The surface this nanobody covers is formed by two helices and their neighboring loops. Valine, leucine, tyrosine and proline give it hydrophobic patches, with polar and charged side chains in between. It belongs to RPAC2, a subunit of DNA-directed RNA polymerases I and III, here from Neoptera.

The target sequence: MGRLAEIAGDAATGDKSRTFVFQDEGHTLGNVLRSVISQYPDVQFCGYTVPHPSEAKMHFRIQMKRGRAVDALRQGLEDVEKLCDHTTKTFTRAWESYKQSTSVE

The starting nanobody, 119 residues long: QGQLVESGGGLVQPGGSLRLSCADAGSLFVIQPMAWYRQAPGKERELVARITTDGDTNYADFVKGRFTISRDNAKSTLYLQMNSLKPEDTAMYYCAREYSSGYRLPPYWGQGTRVTVSA

Structure prediction before any mutation:
Amino acid sequence: MGRLAEIAGDAATGDKSRTFVFQDEGHTLGNVLRSVISQYPDVQFCGYTVPHPSEAKMHFRIQMKRGRAVDALRQGLEDVEKLCDHTTKTFTRAWESYKQSTSVE
Amino acid sequence: QGQLVESGGGLVQPGGSLRLSCADAGSLFVIQPMAWYRQAPGKERELVARITTDGDTNYADFVKGRFTISRDNAKSTLYLQMNSLKPEDTAMYYCAREYSSGYRLPPYWGQGTRVTVSA
Repeated sequence: MGRLAEIAGDAATGDKSRTFVFQDEGHTLGNVLRSVISQYPDVQFCGYTVPHPSEAKMHFRIQMKRGRAVDALRQGLEDVEKLCDHTTKTFTRAWESYKQSTSVE
Repeated sequence: QGQLVESGGGLVQPGGSLRLSCADAGSLFVIQPMAWYRQAPGKERELVARITTDGDTNYADFVKGRFTISRDNAKSTLYLQMNSLKPEDTAMYYCAREYSSGYRLPPYWGQGTRVTVSA
């Protein structure tokens, strides 16, 4: 989806720090993405804002100790997807086990 | 930030066994491939074993049935069972998180635990 835009980094930090603008996103994506990316060892700072509550835009800031902010963002988005998939699999396994334990009723 | 803490190293005679553990304090353990690496003095760090989130394993050629990698997702802990140890297995052993897309971010390393195999 073409709902992501990149704002140029600071002259002093180059590719290490970036702010990304997500269209049609808010606190749901912002909070989970911040939680995941902030756990990466090479991330110095990760945070987000919703600058105008009436607008469907979310600003997401990554500052790296080393490496490129865009790489941390891409890894973070993939990891959020994997967490969702893992959660779905875990729920499905528990649900199927529950149904089998009660199927003789 | 989540730490990787290795333990279980020590001094052992040739032919002996050790079990290394790696506790992962981070919340992402269940979605991350994990690995053990080792580095002997003056040598490059080398892969020992790799395990996916689904439990699939891959071993370096020199391991050939002597070591077993495993993971316990409930305890967020990675293990390496090392049997039939040889003097050439003497090294610092490191636990590593490997991100699913490999290239985007480098692996994250623990501090290591020392294994010494000597007569």

All structures and binding effects described here are computed, not measured. Residues are numbered sequentially along each chain, without an antibody numbering scheme.

At the start, the binder's CDR1 loop places Ser27 in hydrogen bonds with the target's Gln39, while Leu28, Val30 and Ile31 lie against the helices. From CDR3, Tyr99, Leu105 and Tyr108 gather around the target's Tyr40, Pro41 and Gln75. Each variant is built on the best design so far and compared with it.

The first variant combines V30G, Y99P and S100P. My read of the prediction is a large loss in affinity. In the starting design, Val30 rests on the target's His86, Tyr99 lies against its Tyr40 and Gln75, and Ser100 hydrogen-bonds to its Lys82. The variant cannot be placed reliably on the target. Consecutive prolines may distort CDR3, and glycine removes a packing side chain, but these effects cannot be separated.

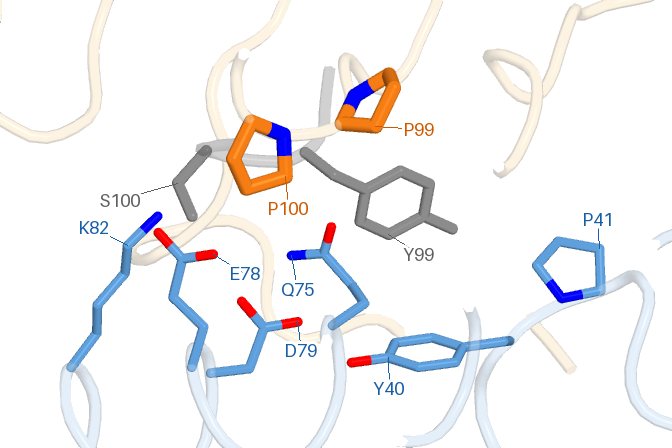
S100P and Y99P, with old side chains in gray, new ones in orange, and target residues including Tyr40, Gln75 and Lys82 in blue. Only one of the repeated predictions is pictured each time, with dashes for its possible hydrogen bonds; the text goes by what most predictions agree on, which may be fewer bonds.

Once L28V and S101I are made, the binder is expected to grip the target far more loosely. Leu28 reaches the target's Val36, Gln39 and Leu83, whereas Ser101 has no consistent partner. No dependable pose emerges afterward. Both new residues branch close to the backbone, which might strain the loops.

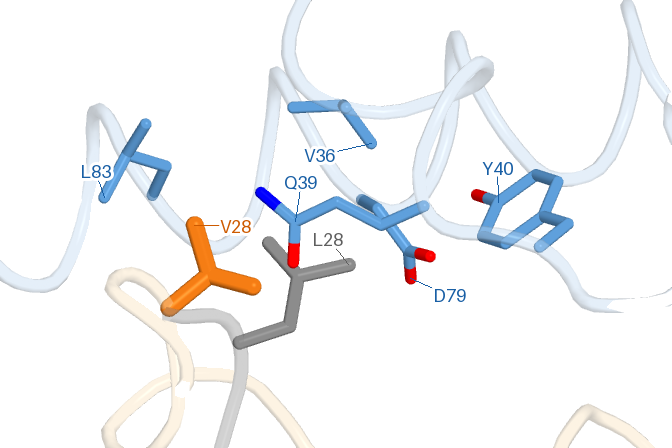
L28V beside the target's Val36, Gln39 and Leu83.

Relative to the starting design, Q32Y is predicted to bind better. Gln32 in CDR1 makes no lasting contact, but tyrosine hydrogen-bonds to the target's Asp79. Its rigid ring presumably holds the hydroxyl within reach of the carboxylate, outweighing the packing lost between the binder's Tyr99 and the target's Tyr40. This replacement is carried forward.

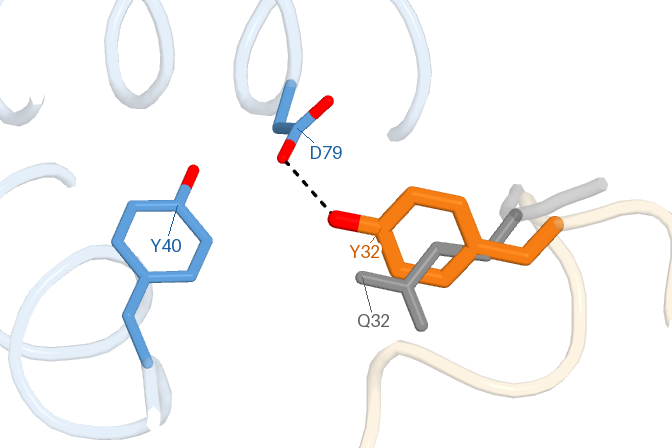
Q32Y with the target's Tyr40 and Asp79.

Pairing L28A in CDR1 with S101H in CDR3 strongly favors binding in the model. Alanine keeps only Leu83 of leucine's target partners, and His101, like the serine before it, has no steady contact at this stage. However, the binder shifts: its framework Gln3 now lies against the target's Gln39 and hydrogen-bonds to that residue's backbone, and its Tyr32 settles against Asp79. The gain may come from this repositioning, though neither replacement can take the credit alone. Both are kept.

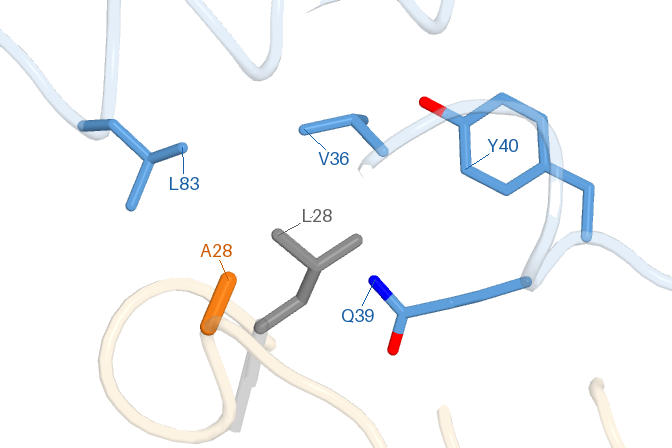
L28A near the target's Val36, Gln39 and Leu83.

For I31K with S100N, the forecast is a large drop in affinity. Ile31 sits among the target's Asp79, Lys82 and Leu83. Ser100 by now hydrogen-bonds to the target's Glu78 and, through its own backbone, to Gln75. The variant's position is uncertain, so any explanation is a guess, but lysine would bring a positive charge into a packed spot beside Lys82.

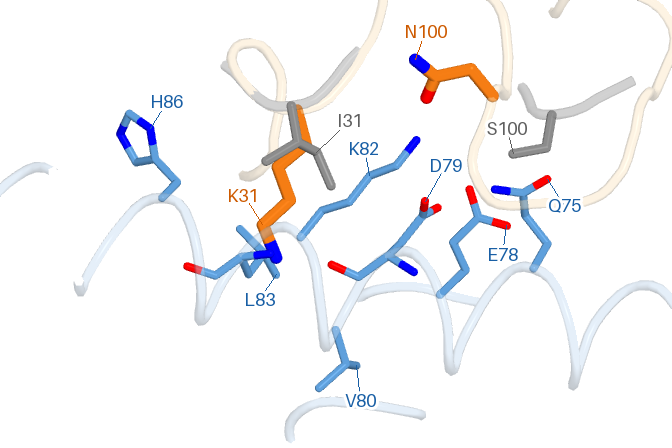
I31K and S100N laid onto the earlier design's pose, with the target's Gln75, Glu78, Asp79, Lys82 and Leu83.

With A28Y, R104K and L105I in place, the binder is predicted to hold on more tightly. Where Ala28 touches only the target's Leu83, Tyr28 also covers Ser35, Val36 and Gln39 and hydrogen-bonds to Ser35. Ile105 retains leucine's contacts with the target's Tyr40 and Gln75 and adds Pro41, Asp71 and Ala72. Lys104 leans on the target's Asp71, which arginine only grazed.

The broader packing seems to offset two possible costs: Lys104 sits near the target's similarly charged Arg68, and the binder's Tyr103 loses a hydrogen bond to Glu78. All three replacements join the best design so far.

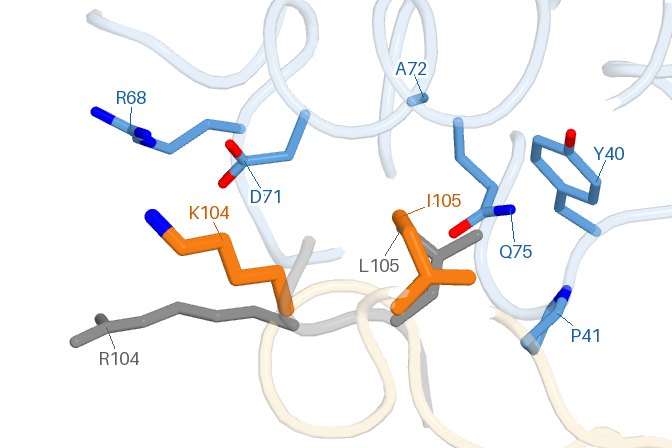
L105I and R104K among the target's Tyr40, Pro41, Arg68, Asp71, Ala72 and Gln75.

Compared with that design, Y28W plus Y108L is expected to bind worse. Trp28 still hydrogen-bonds to the target's Ser35 and touches Val36 and Leu83, but it no longer packs against Ser35 or Gln39. Leu108 meets the target's Pro41 just as tyrosine did. The visible loss is at position 28, although either replacement could contribute.

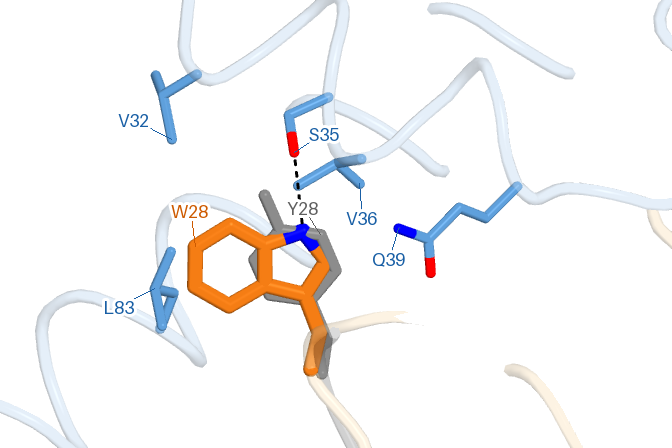
Y28W with the target's Ser35, Val36, Gln39 and Leu83.

Introducing G26Y, V30Y and P106E into the binding loops strongly disfavors predicted binding. Gly26 only brushes the target's Gln39, while Tyr26 packs against Gln39 and Tyr40 and hydrogen-bonds to the Val36 backbone. Tyr30 adds the target's Leu83 to valine's His86 contact. Yet Glu106 gives up proline's contact with the target's Pro41, the pose moves, and the binder's Gln3 and Tyr28 both lose hold of Gln39. The new contacts apparently cannot make up for those displaced.

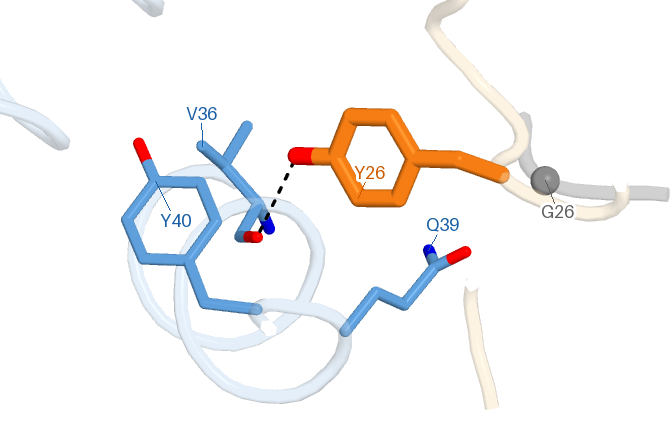
G26Y beside the target's Val36, Gln39 and Tyr40.

My read on Y28R is a predicted loss in affinity. Arginine preserves the hydrogen bond to the target's Ser35 and the contacts with Val36 and Leu83, but lacks tyrosine's packing against Ser35 and Gln39. As the only replacement here, it suggests that a flexible, charged chain is a poor substitute for a flat ring, even with the hydrogen bond intact.

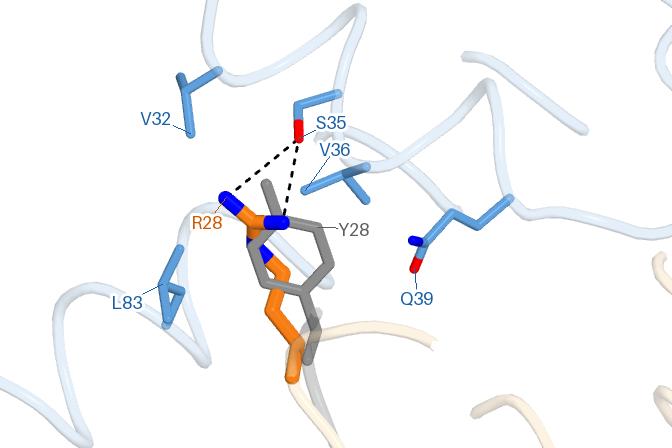
Y28R with the target's Ser35, Val36, Gln39 and Leu83.

Once Y28L and Y103K are made, the modelled grip loosens. Leu28 holds the target's Val36 and Leu83 but lets go of Ser35 and Gln39, and the binder's Ile31 slips off Leu83. Position 103 has no stable target contact with either side chain, so thinner CDR1 packing is a plausible cause.

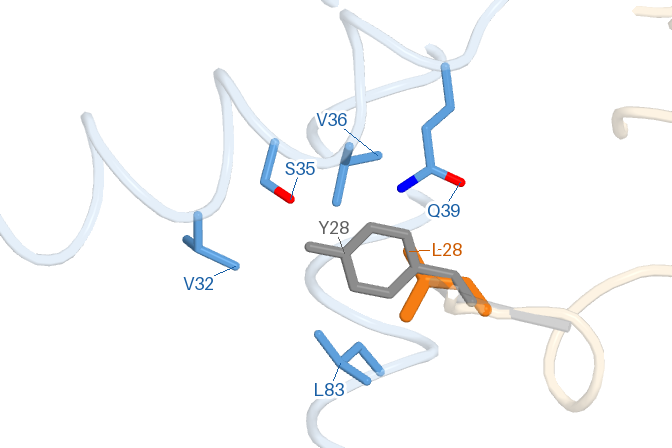
Y28L near the target's Ser35, Val36, Gln39 and Leu83.

Relative to the best design so far, Y28E with K104R is predicted to bind much worse. Of tyrosine's target partners, Glu28 retains only Leu83, and Arg104 merely skims the target's Asp71, where lysine rested. The binder's Gln3 also loses its contacts with the target's Gln39, and Ser27 loses its backbone hydrogen bond there. A carboxylate probably suits this partly hydrophobic patch poorly, though its effect is not isolated.

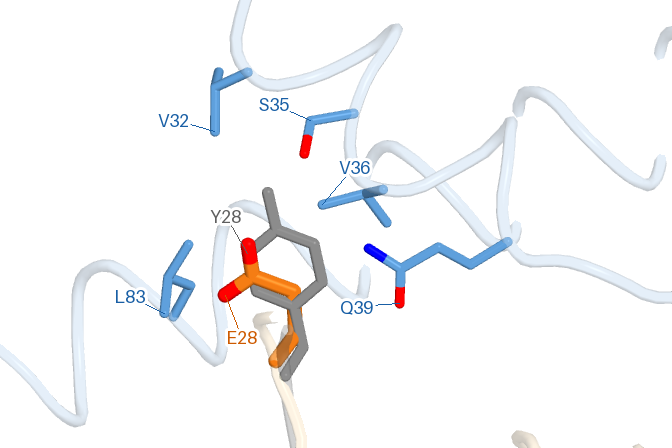
Y28E alongside the target's Ser35, Val36, Gln39 and Leu83.

Together, I31L, Y99P and I105F weigh heavily against binding in the calculation. Beforehand, Ile31 packs against the target's Asp79, Lys82 and Leu83, while Tyr99 and Ile105 both cover its Tyr40, Pro41 and Gln75. Afterward, there is no trustworthy arrangement to inspect. Proline removes an aromatic ring and restricts the backbone, and phenylalanine may be too bulky for its site.

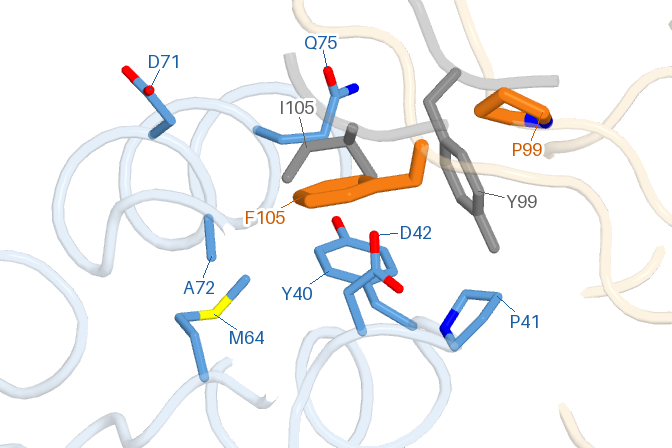
I105F and Y99P with the target's Tyr40, Pro41, Asp71, Ala72 and Gln75.

For Y28F, the prediction is no real difference in affinity. Phenylalanine lacks the hydroxyl and so loses the hydrogen bond to the target's Ser35, but it still packs against Ser35, Val36, Gln39 and Leu83. This complements the arginine result: the ring's fit appears to matter more than the hydrogen bond. With nothing gained, Tyr28 stays.

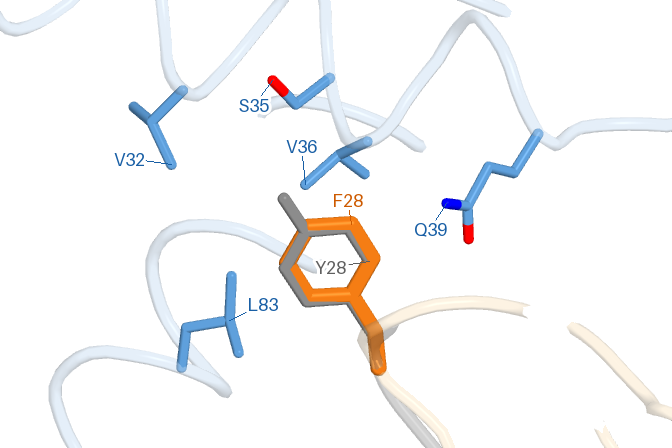
Y28F beside the target's Ser35, Val36, Gln39 and Leu83.

After Y32I and Y99P, the binder is expected to hold the target far more loosely. Isoleucine cannot supply Tyr32's hydrogen bond to the target's Asp79, and proline lacks the ring that Tyr99 lays against the target's Tyr40, Pro41 and Gln75. As with the earlier Y99P variants, no clear binding mode appears. That casts suspicion on proline, though it has never been changed alone.

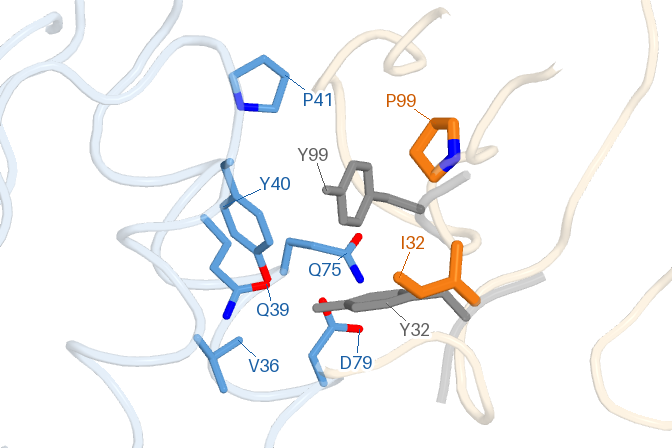
Y99P and Y32I near the target's Tyr40, Pro41, Gln75 and Asp79.

Against the best design so far, I31W with Y99S is computed to bind much worse. The new contacts cannot be read with confidence. Tryptophan may overfill Ile31's place among the target's Asp79, Lys82 and Leu83, while serine is probably too small to replace Tyr99 against the target's Tyr40, Pro41 and Gln75.

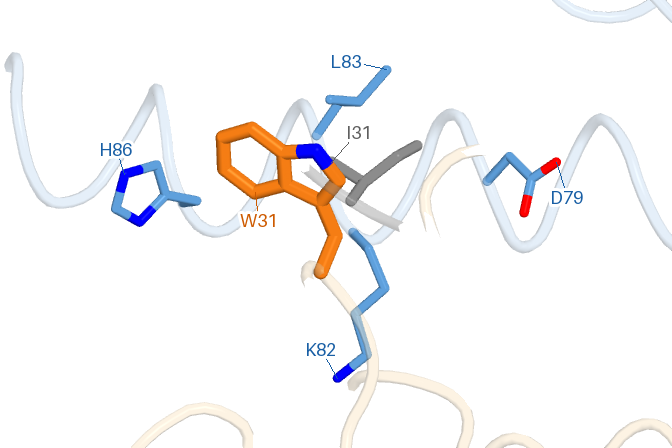
I31W among the target's Asp79, Lys82, Leu83 and His86.

S27Y in CDR1 is predicted to disfavor binding. Serine hydrogen-bonds to the target's Gln39 through both backbone and side chain, whereas tyrosine makes only glancing contact with Ser35 and Gln39. Both carry a hydroxyl, but serine's short reach appears to be what positions it usefully.

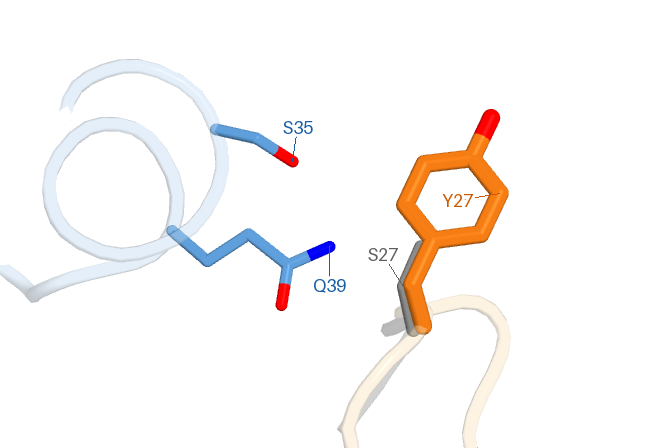
S27Y with the target's Ser35 and Gln39.

I read Y28L with Y99M as a loss in predicted affinity. This time Leu28 touches the target's Val36, Gln39 and Tyr40, giving up tyrosine's contacts with Ser35 and Leu83. Met99 keeps the target's Tyr40 and Gln75 but misses Pro41. Hydrophobic character alone does not seem to reproduce the coverage of the rings.

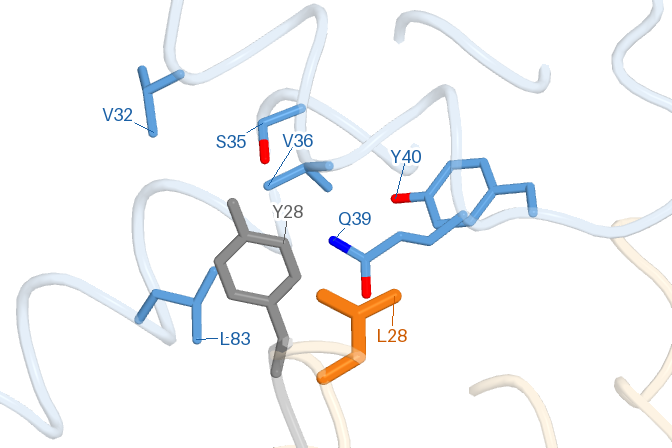
Y28L with the target's Ser35, Val36, Gln39, Tyr40 and Leu83.

Once Y28W, S100Y and Y108T are made, the expected grip is far weaker. Trp28 keeps tyrosine's target contacts except Gln39. Tyr100 retains the backbone hydrogen bond to the target's Gln75 but trades serine's bond to Glu78 for packing against Lys82. Thr108 only grazes the target's Gln39 and Pro41, where tyrosine rested on Pro41.

The binder's Tyr32 gains packing and a hydrogen bond with the target's Gln39, but Gln3 loses its packing there and Ser27 its backbone bond. Several disruptions probably add up.

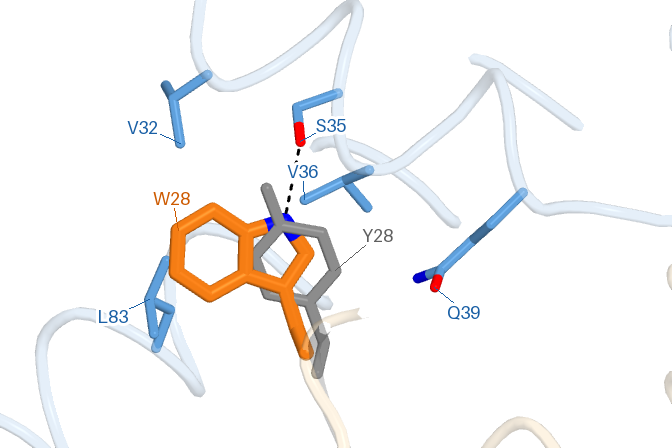
Y28W near the target's Val32, Ser35, Val36, Gln39 and Leu83.

The best design overall is the one reached with A28Y, R104K and L105I. It differs from the start by L28Y, Q32Y, S101H, R104K and L105I, and is predicted to bind far better, with a confidently modelled interface.

Its sequence: QGQLVESGGGLVQPGGSLRLSCADAGSYFVIYPMAWYRQAPGKERELVARITTDGDTNYADFVKGRFTISRDNAKSTLYLQMNSLKPEDTAMYYCAREYSHGYKIPPYWGQGTRVTVSA

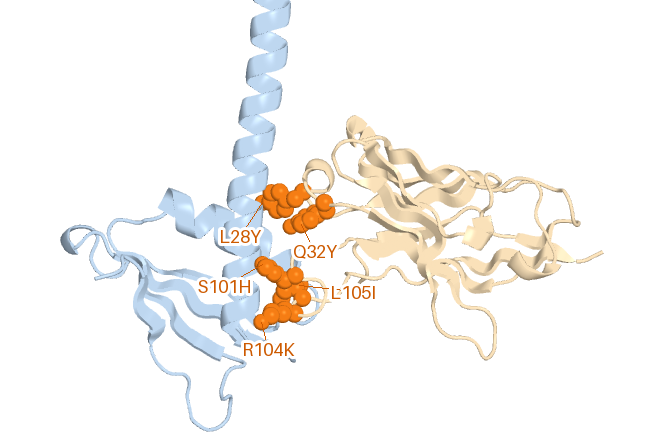
The whole final complex, with the target in pale blue, the binder in pale orange, and side chains that differ from the start as orange spheres.

In CDR1, the predictions favor tyrosine or phenylalanine at position 28, spanning the target's Ser35, Val36, Gln39 and Leu83. They favor a small hydrogen-bonding serine at 27, which joins the framework's Gln3 in holding the target's Gln39, and a tyrosine at 32 that reaches its Asp79. The compact, hydrophobic Val30 and Ile31 cover the target's His86 and Leu83, although they were only ever replaced in combinations.

In CDR3, the favored design sets aromatic Tyr99 and branched Ile105 against the target's Tyr40, Pro41 and Gln75, with Pro106 and Tyr108 also on Pro41 and Lys104 on Asp71. Polar residues fill positions 100 and 101: in the final complex, both Ser100 and His101 hydrogen-bond to the target's Glu78 and, through their backbones, to Gln75.

The predictions argue against arginine at 28 and tyrosine at 27. With less certainty, because other replacements came along, they also discourage glutamate or tryptophan at 28, charge or bulk at 31, and proline at 99. Adding large side chains is not favored when it costs the binder its existing hold on the target's Gln39.